Researcher: What surface does the binder cover on this target, a DHH family phosphoesterase from Corynebacterium?

The target sequence is MTNVELIAQHILKAHHICVAGHERPDADAVGSVCALVLGLQQARCHAQGFIGQDAPIGASFMWLPGAHAINLATELPPCDLIITVDCAALSRLGALQKSIVEAKQPVIVLDHHATNHGFGDINLVDAQAESATSIVYDLCQALGVEITPDIAQCLYAGLVADTGGFR

The starting binder is SEQERRNSQKEFFLNEAKEAEKALKEVDEADDDGDGSDEARRIRKLLKLHLKLITIILKYLLKQQ

Modelled complex:
């Protein structure tokens, strides 16, 4: 069983999922949080996105579907599964670091940085992945999630940002 | 205006599709010796994902009135 399939099984059992990106997020982080939250909501899971900072995320990201719904938070609310995306290390979680370190629920790490040594209970760290959004795409496929235009926009934003584009 | 924004999005993604198709063609031409390098396969996979996402977005944008 692949790590993607194992992660999908945990997701299908969860009722409330918190998805966290890194502080001072880039397009890969914002796109990954939004695409995953939208995909989980399509699968009828209560899912919410979080960034561990007080300052607003960049205004240029507000065109992405779901970006307005990202919670800027210093701690996570009660949930039964935590998923981090695009975070190479615990320190990148900003104000949410303590919530993740102290978590009693499972923590899943989705990342593509080669320096990520895995800080979760289940770690999908694929240094060959082009972006964190491409890992989220694979997870959506394993969940049977339809890639809607909204999800595609979020995935595309991250894919272009992390790959340097095809230009 | 809302119409101007929609038109800008359509033009953006039409151009992205052209660039991704051009890049994919260039990868296929550079790999003409048939060695199927890991780099060529990775880039091809990446470009196909780009095109898939762009196509989904364009189908939505082009069906709007």
């Amino acid at each position: 069983m692949t790590n993607v399939e194992l992660i999908a099984q945990h997701i299908l059992k969860a009722h409330h999922i918190c998805v966290a990106g890194h502080e001072r997020p880039d397009a890969d982080a914002v796109g990954s949080v939004c695409a995953l939250v939208l995909g989980l909501q399509q699968a009828r899971c209560h899912a919410q996105g979080f960034i561990g900072q007080d300052a607003p995320i960049g205004a240029s990201f507000m065109w992405l579907p779901g970006a307005h719904a990202i919670n800027l938070a210093t701690e996570l609310p009660p949930c039964d599964l935590i998923i981090t995306v695009d975070c190479a290390a615990l320190s990148r979680l900003g104000a949410l670091q303590k919530s993740i370190v102290e978590a009693k629920q499972p923590v899943i790490v989705l990342d593509h940085h080669a320096t990520n040594h895995g800080f979760g209970d289940i770690n999908l760290v694929d240094a060959q992945a082009e972006s964190a959004t491409s890992i989220v795409y694979d997870l959506c496929q394993a969940l049977g999630v339809e890639i809607t235009p909204d999800i595609a926009q979020c995935l595309y934003a991250g894919l272009v940002a992390d790959t340097g584009g095809f230009r | 205006s809302e119409q101007e924004r929609r038109n800008s999005q359509k033009e953006f993604f039409l151009n992205e599709a052209k660039e991704a198709e051009k890049a994919l063609k260039e990868v296929d031409e550079a790999d003409d010796d048939g060695d199927g390098s890991d780099e060529a396969r990775r880039i091809r996979k990446l470009l196909k994902l780009h095109l898939k996402l762009i196509t989904i977005i364009l189908k939505y944008l082009l069906k709007q009135q």

Modeller: It covers a largely nonpolar patch of helices and loops. The binder's second helix lies across target Tyr137, Pro149, Ala152, Leu155, Tyr156 and Leu159, while its first helix meets target Tyr156 and Phe166. The structures, and every rise or fall in binding, are computed predictions that no measurement has confirmed.

Researcher: Take the starting binder as the parent sequence. What happens with Gln9→Asp, Leu46→Met and Leu49→Glu together?

Modeller: Computed binding goes down. Binder Leu49 rests against target Tyr137 and Leu159. Glutamate keeps the tyrosine and hydrogen-bonds to target Ser134, but loses Leu159 and brings negative charge near target Glu130 and Asp138. Met46 retains target Glu130 while giving up Leu159 and Thr163, and Asp9 loses a faint contact with target Gln153. Repulsion and lost nonpolar contact plausibly outweigh the gains, which include a salt bridge from binder Lys45 to target Asp138, though no single change can be blamed.

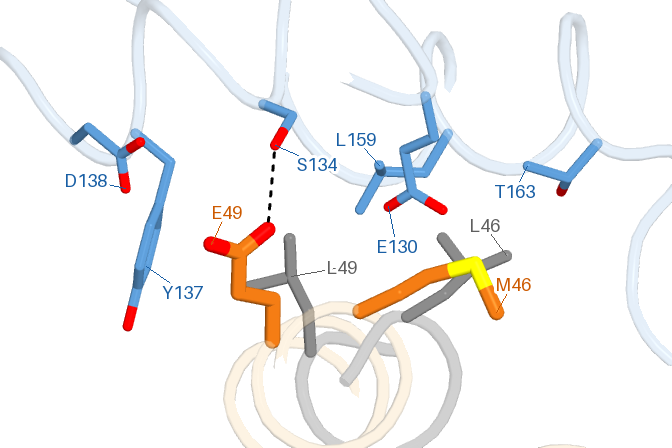
Leu49→Glu and Leu46→Met near target Glu130, Tyr137, Asp138 and Leu159, with old side chains gray, new ones orange and target residues blue. The close-ups each come from a single predicted structure, whose polar contacts are dashed; the text counts only contacts that most of the models share.

Researcher: What about Ala23→Leu, Arg42→Asn and Ile57→Asn?

Modeller: Computed binding drops sharply, and the variant has no reliable placement on the target. In the parent sequence, Ala23 only grazes target Phe166, and Arg42 grazes target Gln128 and Glu130. Ile57 sits more firmly against target Ala152 and Gln153, so a polar amide there may be costly, but its effect is not isolated.

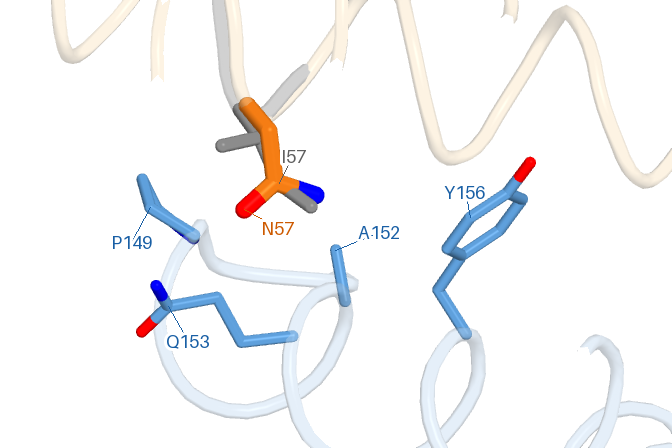
Ile57→Asn beside target Pro149, Ala152, Gln153 and Tyr156.

Researcher: And Arg5→Phe on its own?

Modeller: Computed binding stays about level. Neither side chain makes a lasting contact with the target from this early position in the first helix, so the ring apparently has nothing to settle against. The parent sequence keeps arginine.

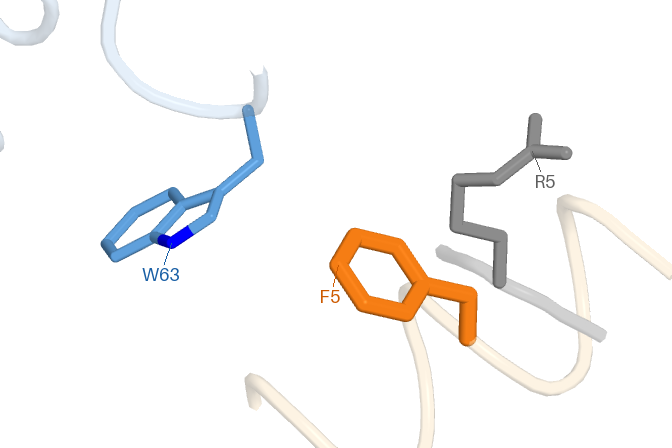
Arg5→Phe with target Trp63.

Researcher: How does a variant with Glu16→Phe, Glu19→Ser and Leu49→Met fare?

Modeller: There is a large fall in computed binding, with no dependable model of the complex. Binder Glu16 hydrogen-bonds to target Tyr156 and lies against both that ring and Phe166. A phenylalanine side chain cannot make that bond. Serine offers less surface than Glu19 presents to target Phe166, and methionine is more flexible than the Leu49 beside target Tyr137 and Leu159. Any of these could contribute.

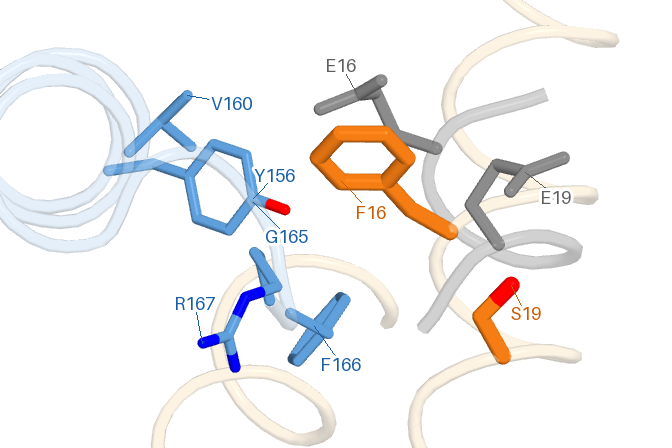
Glu16→Phe and Glu19→Ser near target Tyr156, Phe166 and Arg167.

Researcher: What do Arg5→Glu, Lys52→Arg and Ile54→Met do?

Modeller: They send computed binding far down, and the contacts do little to explain it. Position 5 still has no stable partner, and Met54 meets target Tyr156 as isoleucine does. Arg52 preserves the lysine's hydrogen bond to target Tyr137, although it no longer lies along the ring.

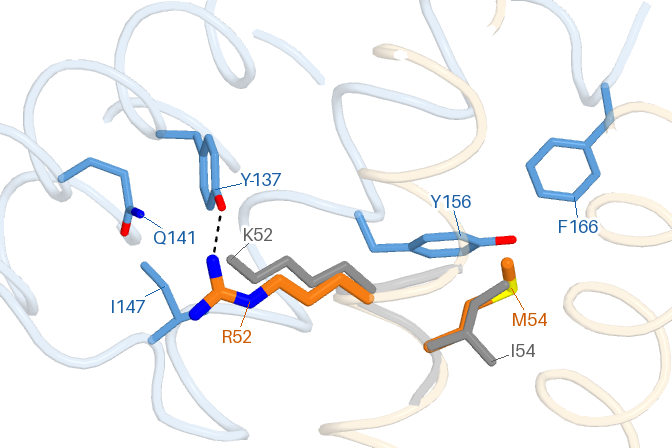
Lys52→Arg and Ile54→Met with target Tyr137, Ile147 and Tyr156.

Researcher: What is the result of Leu53→Arg?

Modeller: Computed binding goes down steeply, leaving the binder's position uncertain. Leu53, in the second helix, nestles among target Ala152, Leu155 and Tyr156. The likely trouble is that a long, charged side chain must shed water to enter this nonpolar site and gets little in return.

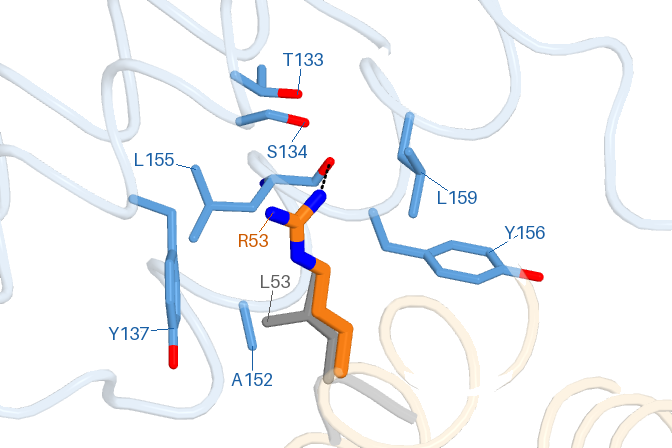
Leu53→Arg among target Ala152, Leu155, Tyr156 and Leu159.

Researcher: Does Asn15→Lys make a difference?

Modeller: Computed binding hardly moves. This first-helix position has no persistent target contact with either residue, which probably explains why the added charge matters so little. The change is not kept.

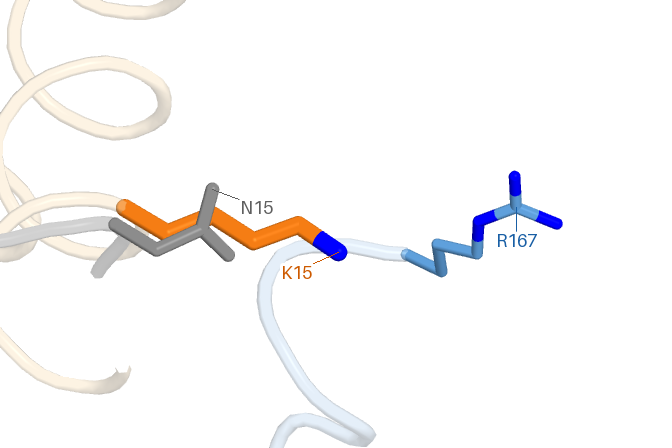
Asn15→Lys with target Arg167.

Researcher: What about Phe13→Tyr?

Modeller: Computed binding goes up, and Tyr13 joins the parent sequence. Both rings lie against target Tyr156 from the first helix, so the aromatic contact survives. The added hydroxyl might suit a partly exposed edge of the interface, but no new hydrogen bond to the target appears to account for the gain.

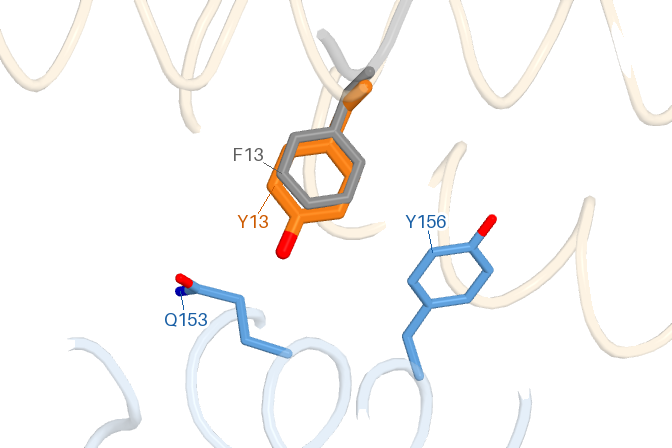
Phe13→Tyr beside target Gln153 and Tyr156.

Researcher: And Phe12→Tyr, one position earlier?

Modeller: That leaves computed binding essentially unchanged. Tyr12 makes fuller contact with target Tyr156, which Phe12 only brushes, and binder Ala20 gains contact with target Phe166. Meanwhile, binder Glu16 loses a salt bridge that it makes with target Arg167 in the current parent sequence. These shifts may cancel, and Phe12 stays.

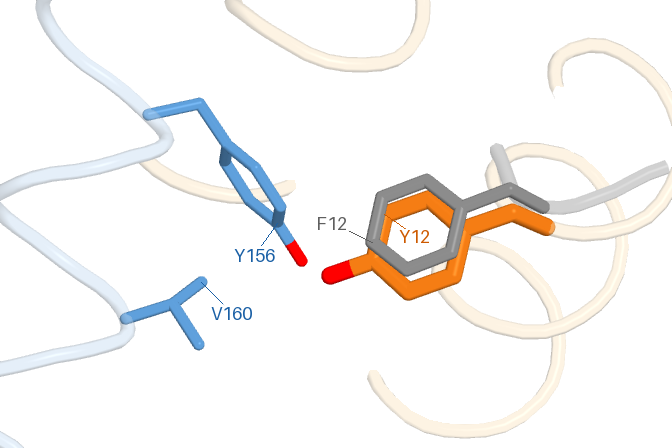
Phe12→Tyr near target Tyr156 and Val160.

Researcher: What comes of His50→Met?

Modeller: It raises computed binding and is carried forward. In the current parent sequence, His50 touches target Tyr156 and Leu159 from the second helix. Methionine keeps both and also reaches target Val160 and Phe166. A flexible, nonpolar chain probably fills this greasy hollow better than a polar ring. Binder Ala20 also gains target Phe166, and the improvement comes despite the loss of the salt bridge between binder Glu16 and target Arg167.

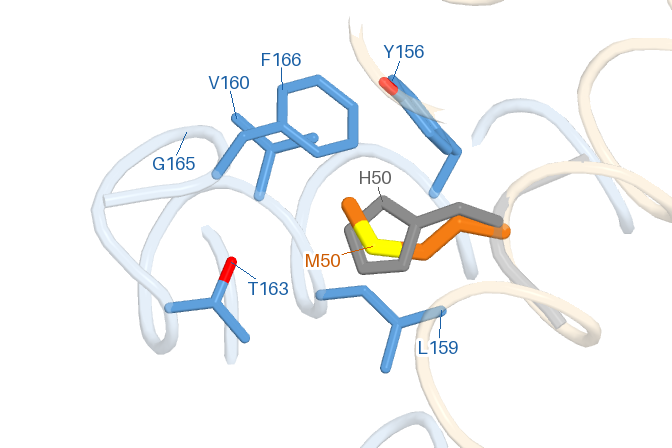
His50→Met among target Tyr156, Leu159, Val160 and Phe166.

Researcher: How does Ile56→Met compare with that parent sequence?

Modeller: Computed binding is lower, so isoleucine stays. Ile56 fits against target Ile147, Pro149 and Ala152, where a loop runs into a helix, whereas methionine holds only Ile147. The compact, branched shape seems to cover this spot in a way that being nonpolar does not guarantee.

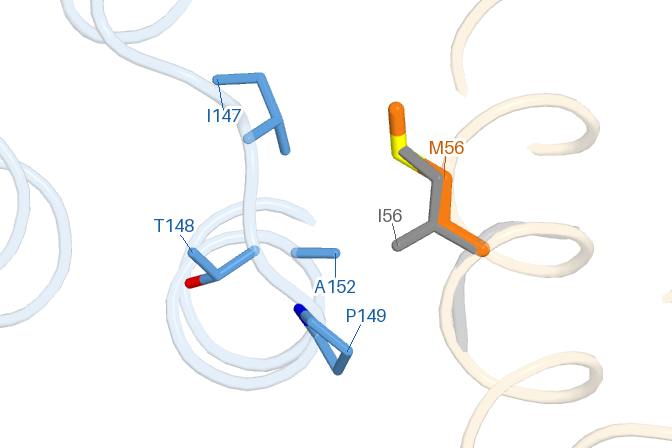
Ile56→Met beside target Ile147, Pro149 and Ala152.

Researcher: And Glu19→Leu?

Modeller: No real shift in computed binding follows. Both side chains lean on target Phe166 from the first helix. The carbon stem of glutamate may already supply the contact that leucine offers, and the parent sequence retains Glu19.

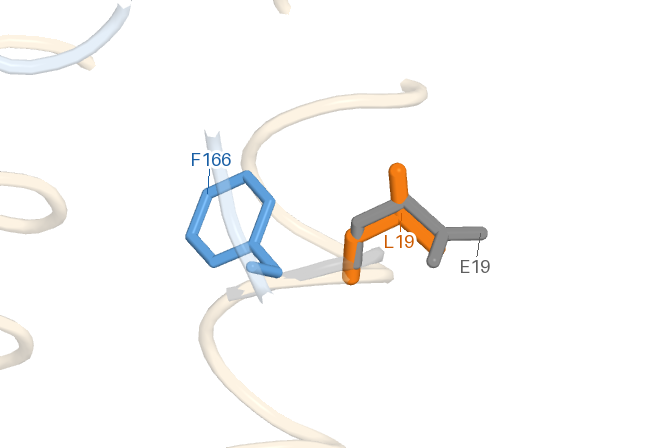
Glu19→Leu next to target Phe166.

Researcher: What happens with Gln9→Leu, Lys52→Phe and Ile57→Val?

Modeller: Computed binding rises, and all three enter the parent sequence. Leu9 skims target Gln153 much as glutamine does. Phe52 gives up the hydrogen bond to target Tyr137 and only lightly touches that residue and Ile147. Val57 is smaller than isoleucine but still meets target Ala152 and Gln153. Elsewhere, binder Phe12 settles against target Tyr156 and binder Ala23 against target Phe166. A subtle reseating of the first helix could underlie the gain, but the credit belongs to the set.

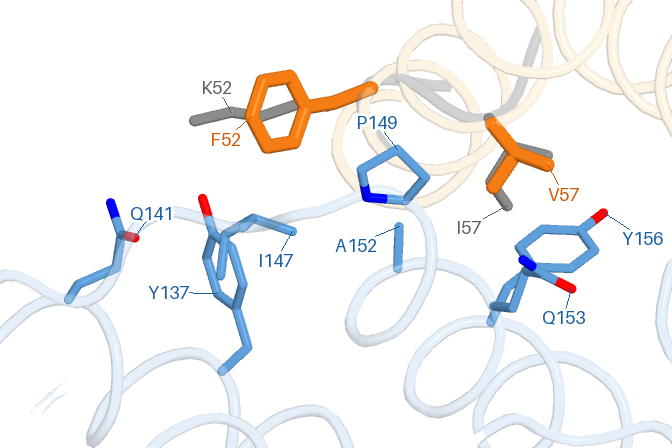
Ile57→Val and Lys52→Phe with target Tyr137, Ile147, Ala152 and Gln153.

Researcher: What does Leu53→Lys do?

Modeller: Computed binding plunges, and no trustworthy arrangement of the complex emerges. As with arginine, a positive charge replaces the leucine lodged among target Ala152, Leu155 and Tyr156. Both are single changes, which strengthens the inference that this site resists burying a charged group.

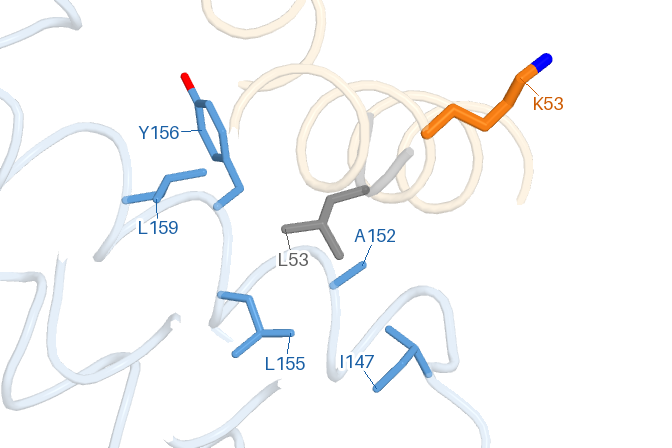
Leu53→Lys among target Ala152, Leu155, Tyr156 and Leu159.

Researcher: How about Leu51→Met?

Modeller: Computed binding is much the same. Although position 51 is in the second helix, neither residue engages the target consistently, so this mild swap probably leaves the interface alone. Leucine is retained.

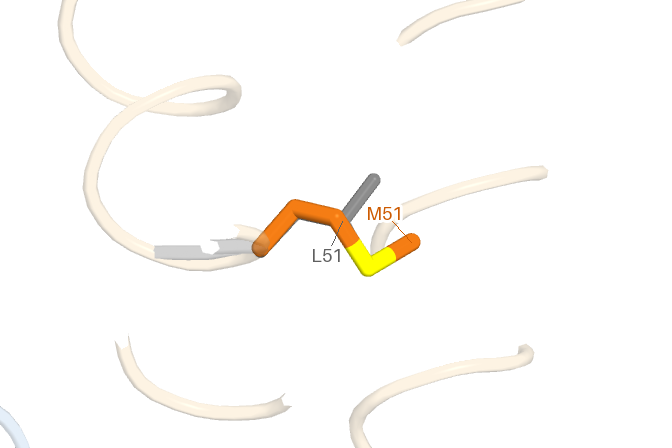
Leu51→Met, with no target residue near enough to be drawn.

Researcher: And Arg5→Val, Met50→Ile and Ile56→Phe?

Modeller: Computed binding goes down a long way, and the variant cannot be placed with confidence. In this parent sequence, Arg5 hydrogen-bonds to the backbone of target Trp63, which a valine side chain cannot do. Isoleucine may lack the reach of Met50, which here lies against target Tyr156 and Phe166. Phenylalanine may be too bulky where Ile56 meets target Ile147, Pro149 and Ala152. Their separate effects remain unknown.

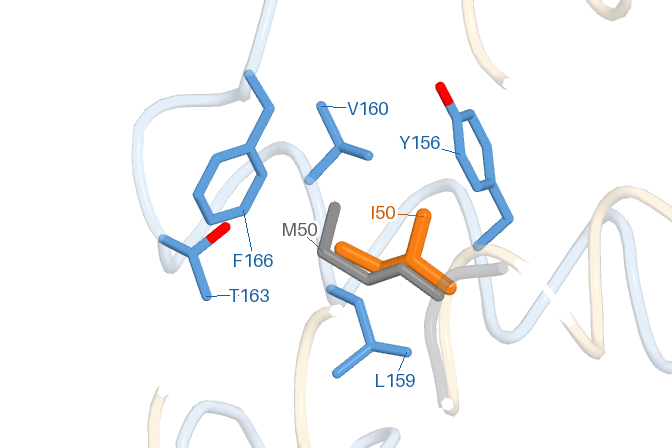
Met50→Ile near target Tyr156, Leu159, Val160 and Phe166.

Researcher: Which design is best overall?

Modeller: The one carrying Gln9→Leu, Phe13→Tyr, His50→Met, Lys52→Phe and Ile57→Val. Its computed binding is far above that of the starting binder, and its interface is predicted with confidence.

Its sequence is SEQERRNSLKEFYLNEAKEAEKALKEVDEADDDGDGSDEARRIRKLLKLMLFLITIVLKYLLKQQ

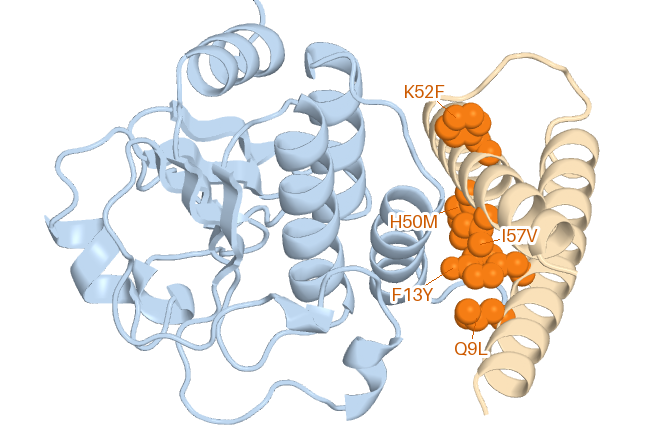
The whole final complex, with the target pale blue, the binder pale orange and the side chains that differ from the start as orange spheres.

Researcher: So what does this target want from a binder?

Modeller: The predictions favor a nonpolar face on the binder's second helix, with each side chain shaped to its site. Leu53 fills the space by target Ala152, Leu155 and Tyr156, and flexible Met50 spans target Tyr156 and Phe166. Branched Ile56 covers target Ile147, Pro149 and Ala152, with valine or isoleucine at 57 beside target Ala152 and Gln153. Binder Leu46, Leu47, Leu49, Ile54 and Tyr60 complete that face, though none is tested alone.

On the first helix, they favor tyrosine over phenylalanine at 13 and accept either at 12, both next to target Tyr156. Binder Glu16 hydrogen-bonds to that tyrosine, while Ala20, Ala23 and either glutamate or leucine at 19 meet target Phe166. The swaps at binder positions 15 and 51 make little difference.

The predictions argue most clearly against positive charge at binder position 53, and also against methionine at 56. More tentatively, because the evidence comes from combined changes, they disfavor an acid at 49 near target Glu130 and Asp138, a polar residue at 57, a bulky ring at 56 and the loss of the hydrogen bond from Glu16.